The surface covered by this nanobody was a largely helical stretch of a four helix bundle protein from Bacteroidota, where aliphatic side chains lie among lysines and arginines. All structures and binding changes described here were predicted by computation, not observed in experiments.

Target sequence: MEFLREKTVNFSLRIIKLTHFLNKKNEYILSKQILRSATSIGANLAESKYAESKADLIHKYHISLKEANETDYWLELIYKAEYISEKQYKSLIKDHHEIRKILVTSLIKMKKLRNQKSYS

Starting nanobody: QVQLVESGGGLVQAGGSLRLSCAASGFTSGYTAMAWFRRAPGKEREFVAYIIEIDGEIEYTDSVKGRFTISRDHAKNTVSLQMNSLRPEDTAVYYCAKLRVTSEGSTMYWGQGTRVTVSA

Folding the sequences together gives this model.
């Protein structure tokens, strides 16, 4: 999905700026954690272009969703540790949750509700 | 534990209408979609319609487009399927289903089914 790829790239660029901001405040630990998890969302989606099967494609999206959930946690910690303002947090979390929503809706569609048989 | 209970099935003449309802109970974490499937005599269960909870996106199988309408009532935690212009080919047991998606995978929950018989 080109739209999702664009959103993950833009979000990653925002997180890179956030890490620069945190480093100026001598915060390097949470900065490193959120950089890895946030950029991994897009990286795993980029890998999905080369998926060897439908199951592998779905797996790559689940990995991206896992990284998105981890990113949510790091962002909340950064906010609650008072490194960023509420305004900054709300702006970043809005972009992040849009990406997570697209990941989830893509996974729901790829689970082939249209072709689903009794897969208990 | 998730429970899905269908109602509204019955015998109807071709060209008639029925409204199916599915009451959902129990806790479901993660992201969800509600769906209707059907199983005609001697055939495999097939997809009819879904509605994705997070954004309300709806999809229908081709044979029911323009005749069936899926809808959701958040307050009553129900999903409905309005079936108009019914044909004998629509005769089946109709199942309500709930798809749950998390970062770790997905789960499908099924109701017991409600019988719809469309007479010529």
């Amino acid at each position: 999905m080109e739209f999702l790829r664009e959103k993950t790239v833009n979000f990653s660029l925002r997180i890179i700026k956030l890490t620069h901001f945190l480093n100026k405040k001598n915060e390097y630990i949470l900065s490193k954690q959120i950089l890895r998890s946030a950029t991994s969302i897009g990286a795993n989606l980029a890998e999905s272009k080369y998926a060897e099967s439908k199951a592998d494609l779905i797996h790559k999206y689940h990995i991206s969703l896992k990284e998105a959930n981890e990113t949510d946690y790091w962002l909340e910690l950064i906010y609650k540790a008072e490194y960023i303002s509420e305004k900054q947090y709300k702006s970043l979390i809005k972009d992040h949750h849009e990406i997570r929503k697209i990941l989830v809706t893509s996974l729901i569609k790829m689970k082939k509700l249209r072709n689903q048989k009794s897969y208990s | 534990q998730v429970q899905l209970v269908e109602s509204g099935g019955g015998l109807v003449q071709a060209g008639g209408s029925l409204r199916l309802s599915c009451a959902a109970s129990g806790f479901t974490s993660g992201y969800t979609a509600m769906a209707w499937f059907r199983r005609a005599p001697g055939k495999e269960r097939e997809f009819v319609a879904y509605i994705i909870e997070i954004d309300g996106e709806i999809e229908y199988t081709d044979s029911v487009k323009g005749r069936f309408t899926i809808s959701r009532d958040h307050a009553k935690n129900t999903v409905s399927l309005q079936m108009n212009s019914l044909r004998p080919e629509d005769t089946a047991v109709y199942y309500c289903a709930k798809l749950r998606v998390t970062s770790e995978g997905s789960t499908m929950y099924w109701g017991q089914g409600t019988r719809v018989t469309v007479s010529a």

Numbering is sequential along each chain, not by an antibody scheme. Each variant was made from and compared with the parent sequence, the best nanobody up to that point.

## Thr32Val

Thr32 in CDR1 only grazed target Ile108. The variant ranked lower and could not be placed reliably on the target. So marginal a contact does not explain the loss.

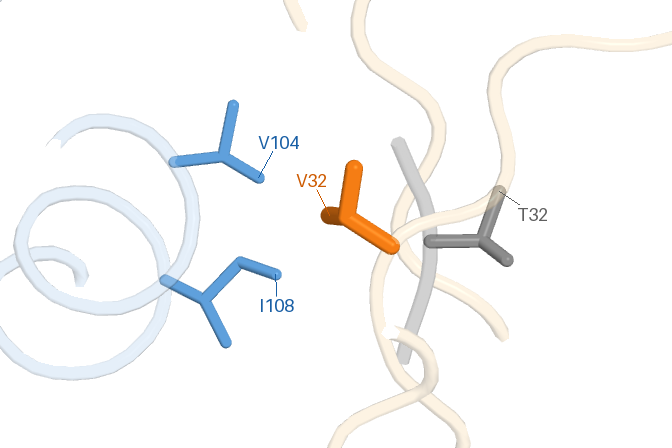
Thr32Val overlaid on the parent's pose near target Val104 and Ile108, with the old side chain gray, the new one orange and target residues blue. These views use one predicted model apiece and draw its polar contacts as dashes; the text goes by what most predictions agree on, which may be fewer bonds.

## Gly105His

Gly105 in CDR3 lay at the edge of target His62. The ranking was essentially unchanged, and the parent sequence was kept. Histidine made similarly faint contact, apparently adding nothing useful.

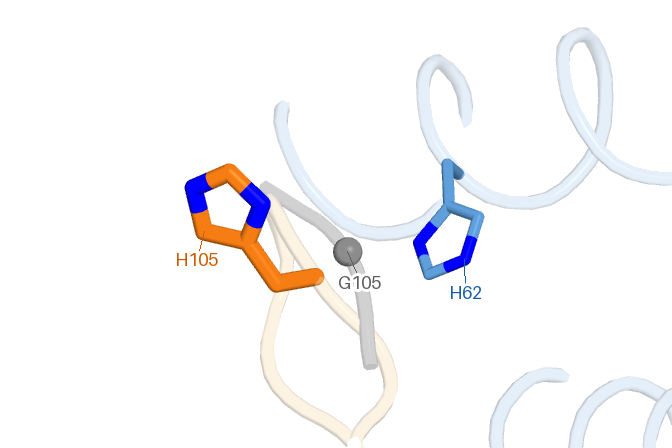
Gly105His beside target His62.

## Ile52Tyr

Ile52 in CDR2 rested against target Ile108. Tyrosine brought a predicted loss, with no dependable binding mode. Its ring may fit this aliphatic patch poorly.

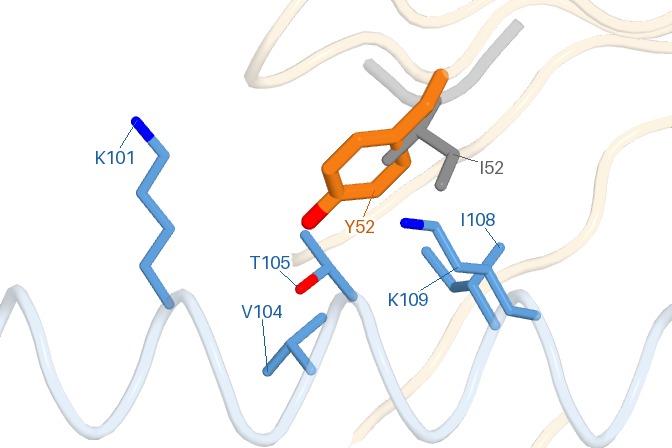
Ile52Tyr with target Val104, Thr105 and Ile108.

## Ser103Leu + Met108Leu

In CDR3, Ser103 contacted target Leu65 and Lys66, and Met108 met target Gln116. The pair came out behind in the prediction. The complex was uncertain, and neither mutation could be blamed alone.

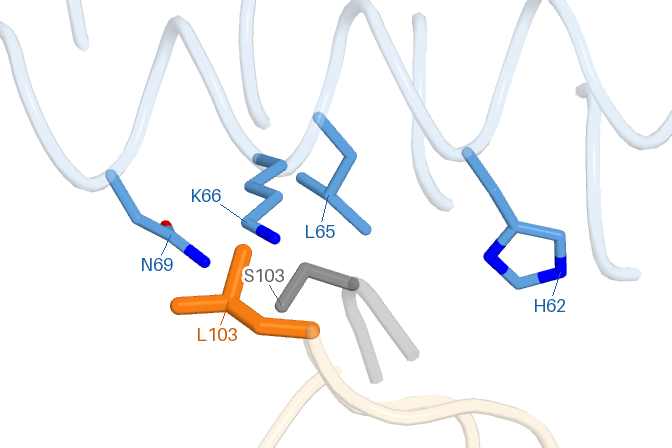
Ser103Leu overlaid on the parent's pose near target Leu65 and Lys66.

## Met108Thr

Met108, against target Gln116, was now replaced on its own. The predicted gain was large, and this variant became the parent sequence. Thr108 hydrogen-bonded to target Asn115. In the framework, Phe37 also reached Asn115, Arg45 bonded to its backbone, and the Phe47 backbone bonded to target Gln116. A shorter, polar side chain probably let this helix end settle against the framework, outweighing contacts lost by binder Leu99 and Ser106.

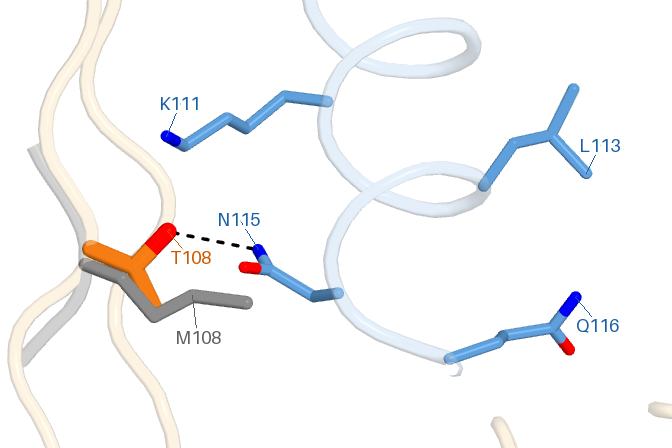
Met108Thr with target Asn115 and Gln116.

## Ile52Leu + Asp55Trp

In CDR2, Ile52 lay against target Thr105 and Ile108, and Asp55 against target Lys101. The predicted effect was negative. Trp55 spread over target Arg100, Lys101 and Val104, but Leu52 scarcely reached isoleucine's partners, and binder Ala33 lost target Ile108. Looser central packing may have been the cost, though the mutations were not separated.

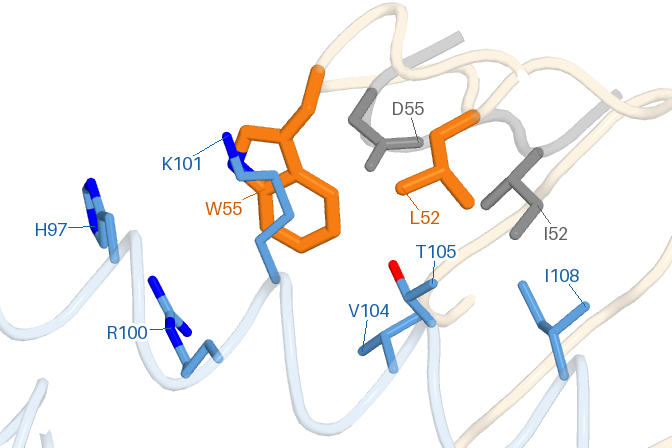
Ile52Leu + Asp55Trp with target Arg100, Lys101, Thr105 and Ile108.

## Ile52Thr + Val101Ala

Ile52 touched target Thr105 and Ile108, while Val101 in CDR3 covered target Leu107 and Ile108. This variant ranked far worse and gave no trustworthy complex. Both mutations removed nonpolar surface around target Ile108, a plausible joint cause.

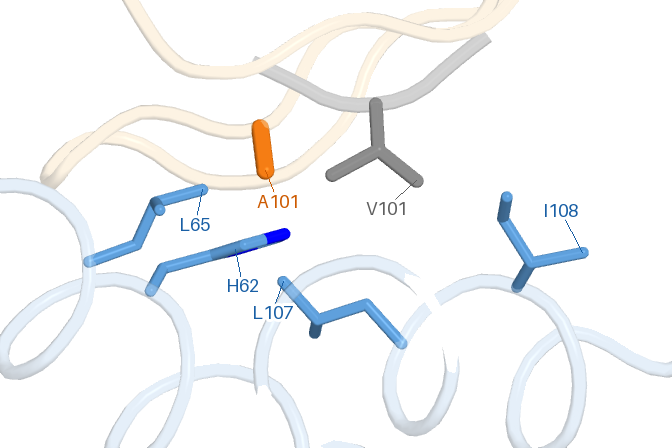
Val101Ala with target Leu107 and Ile108.

## Leu99Val

Leu99 in CDR3 leaned on target Lys112. A large predicted loss followed, and the nanobody's placement became unclear. Valine, shorter and branched nearer the backbone, may have failed to reach the lysine's hydrocarbon stem.

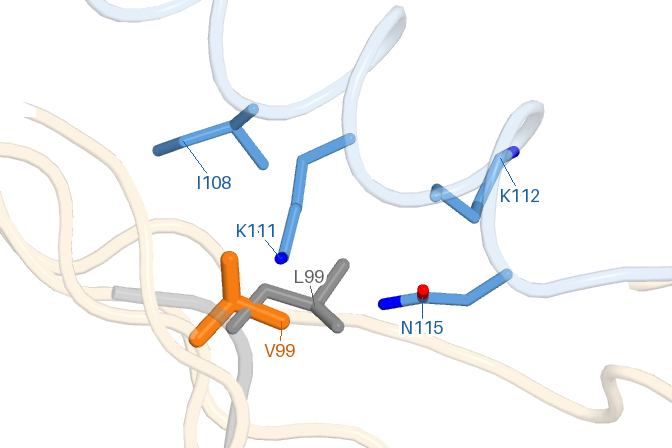
Leu99Val with target Ile108 and Lys112.

## Ser103Gly

Ser103 sat against target Leu65 and Lys66. Glycine ranked higher and joined Thr108 in the parent sequence. It only brushed that helix, but binder Tyr31 gained packing with target Arg100, and binder Ile54 with target Val104. Removing the side chain may have relaxed CDR3 and let the other loops sit closer.

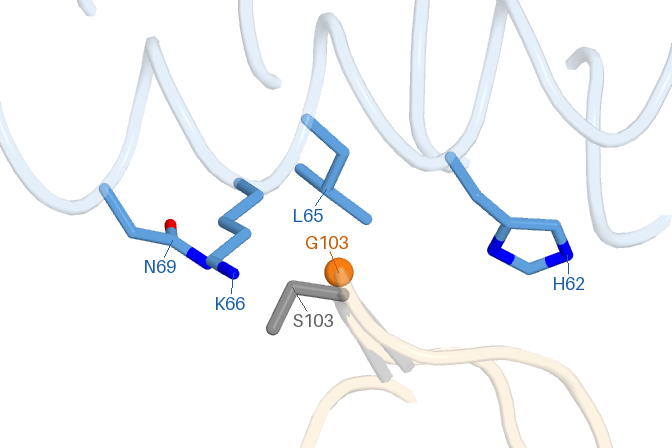
Ser103Gly with target His62, Leu65 and Lys66.

## Ala33Glu

Ala33 in CDR1 touched target Ile108. The variant came out far behind in the prediction. Glutamate reached target Ile108 and Leu113, but framework Phe37 and Arg45 lost their hold on target Asn115. A larger, charged group probably suited this nonpolar spot poorly.

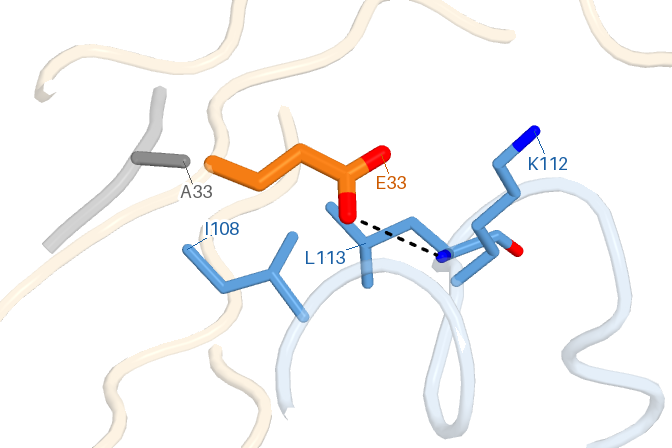
Ala33Glu with target Ile108 and Leu113.

## Tyr31Leu

Tyr31 in CDR1 contacted target Leu65, Arg100 and Val104, with hydrogen bonds to target Asn69 and Arg100. Leucine ranked far lower, leaving no reliable arrangement to inspect. Its side chain cannot make polar interactions, which likely mattered here.

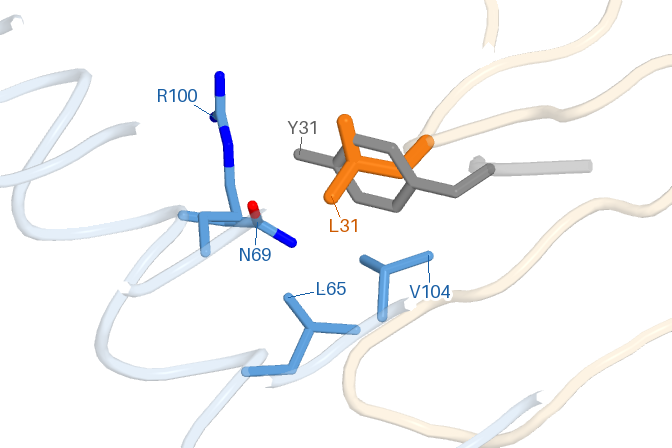
Tyr31Leu with target Asn69, Arg100 and Val104.

## Leu99Tyr

Leu99, next to target Lys112, was enlarged this time. The predicted effect was strongly negative. Tyrosine touched target Ile108 and Lys112, but framework Phe37, Arg45 and Phe47 each lost a contact. Taken with the valine result, this suggested a space closely matched to leucine.

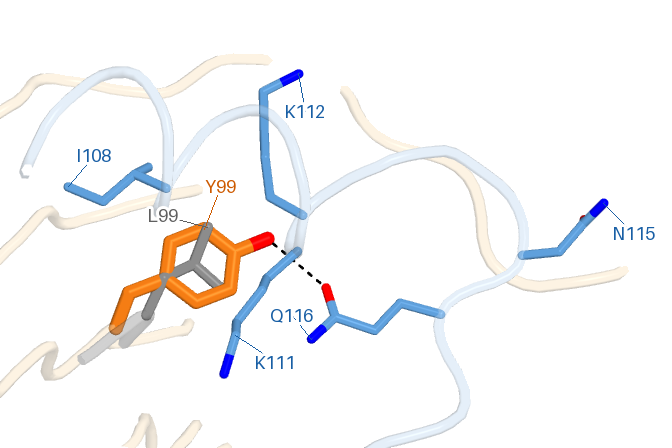
Leu99Tyr with target Ile108, Lys112 and Asn115.

## Thr32Val on the updated parent

Thr32 still had minimal contact with target Ile108. Here valine produced a large predicted loss, again without a credible complex. The threonine hydroxyl might support the shape of CDR1, but the target contacts offered no explanation.

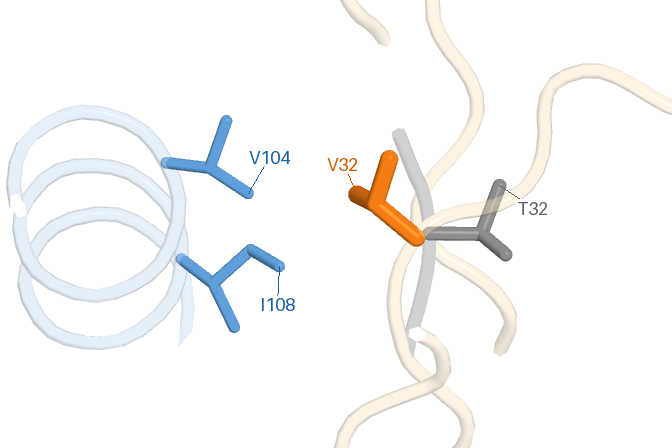
Thr32Val overlaid on the updated parent's pose near target Val104 and Ile108.

## Ser106Arg

Ser106 in CDR3 lay against target Lys111. With arginine, the design ranked much worse. Arg106 hydrogen-bonded to the backbone of target Leu107, while the nanobody shifted and lost framework contacts with target Lys112 and Asn115. A long cation was probably hard to accommodate beside the lysines.

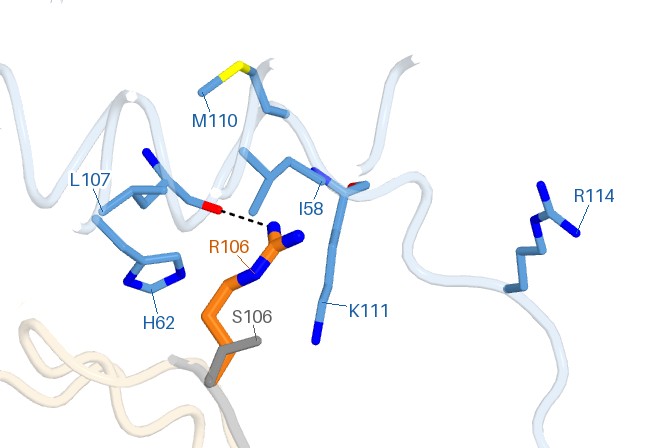
Ser106Arg with target Leu107, Lys111 and Arg114.

## Ile54His

Ile54 in CDR2 covered target Lys101 and Val104. Histidine ranked lower. It kept no consistent contact with the target, suggesting that the polar ring could not replace aliphatic packing.

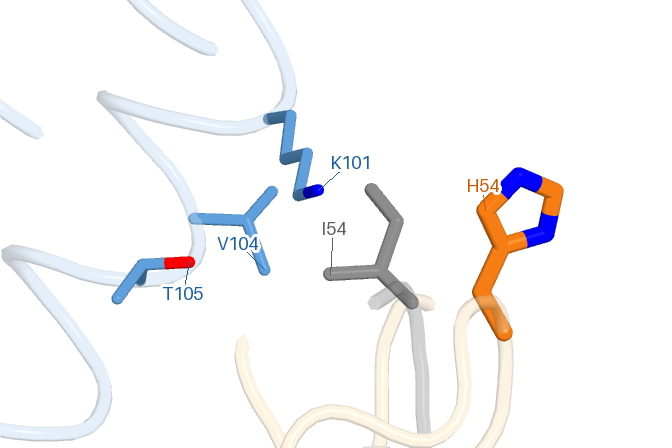
Ile54His with target Lys101 and Val104.

## Tyr31Asp + Asp55Ser

Tyr31 hydrogen-bonded to target Asn69 and Arg100 and touched target Leu65 and Val104, while Asp55 met target Lys101. The pair came out ahead in the prediction, and both entered the parent sequence. Asp31 formed a salt bridge with Arg100 and kept Val104, and Ser55 stayed against Lys101. Unlike leucine, aspartate preserved a polar partner for the arginine. That may have helped, although neither mutation was tested alone.

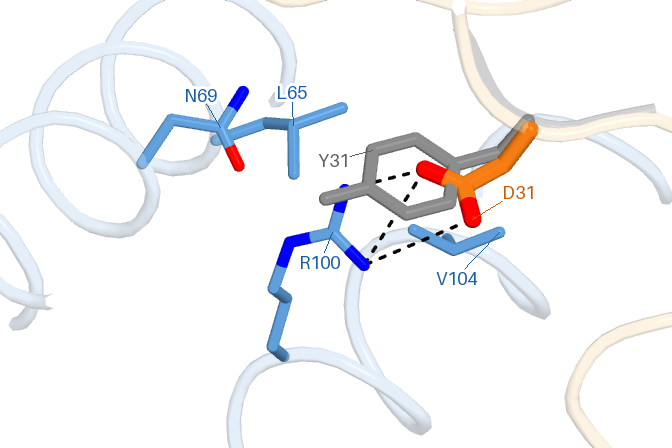
Tyr31Asp with target Arg100 and Val104.

## Glu59Tyr

Glu59 in CDR2 formed a salt bridge with target Lys112. The predicted loss was large. The nanobody moved, with Tyr59 contacting target His97 and Lys101 and bonding to the His97 backbone, while framework contacts with target Lys112 and Asn115 disappeared. The charge pair had probably helped hold the binder in register.

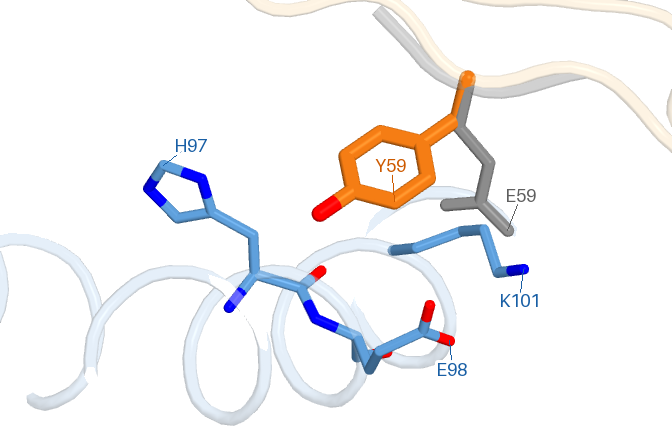
Glu59Tyr, with the parent overlaid on the new pose, near target His97, Glu98 and Lys101.

## What the predictions favored

The best design carried Tyr31Asp + Asp55Ser + Ser103Gly + Met108Thr. It ranked far higher than the start, with a confidently predicted interface.

Final nanobody: QVQLVESGGGLVQAGGSLRLSCAASGFTSGDTAMAWFRRAPGKEREFVAYIIEISGEIEYTDSVKGRFTISRDHAKNTVSLQMNSLRPEDTAVYYCAKLRVTGEGSTTYWGQGTRVTVSA

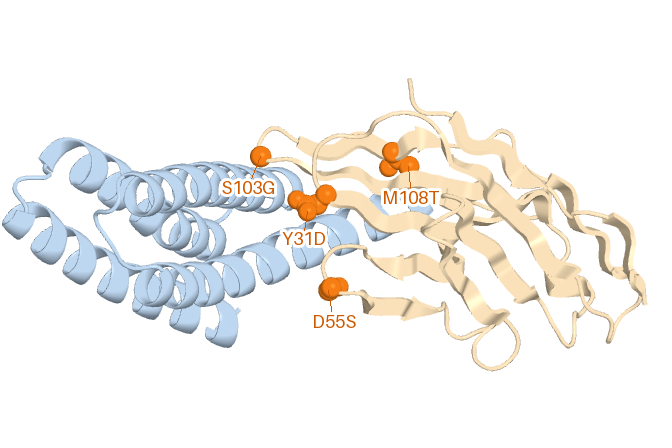
The final complex, with the target pale blue, the binder pale orange and side chains that differ from the start as orange spheres.

The predictions favored a compact, nonpolar center, with binder Ala33, Ile52 and Val101 around target Ile108, binder Ile54 on target Val104, and binder Leu99 against target Lys112. Around it, acidic Asp31, Glu57, Glu59 and Glu104 paired with target Arg100, Lys109, Lys112 and Lys66, respectively.

In CDR3, small residues were preferred: glycine at 103, serine at 106 and a hydrogen-bonding threonine at 108. That threonine joined framework Phe37, Arg45 and Phe47 in holding the helix end at target Asn115 and Gln116, a grip that several lower-ranked variants partly lost.

The predictions argued against bulky replacements at binder positions 33 and 106, resizing Leu99, replacing either CDR2 isoleucine at the interface, losing the charge at 59, or making 31 or 32 purely nonpolar. New contacts at a mutated position did not pay when the framework's hold loosened with them.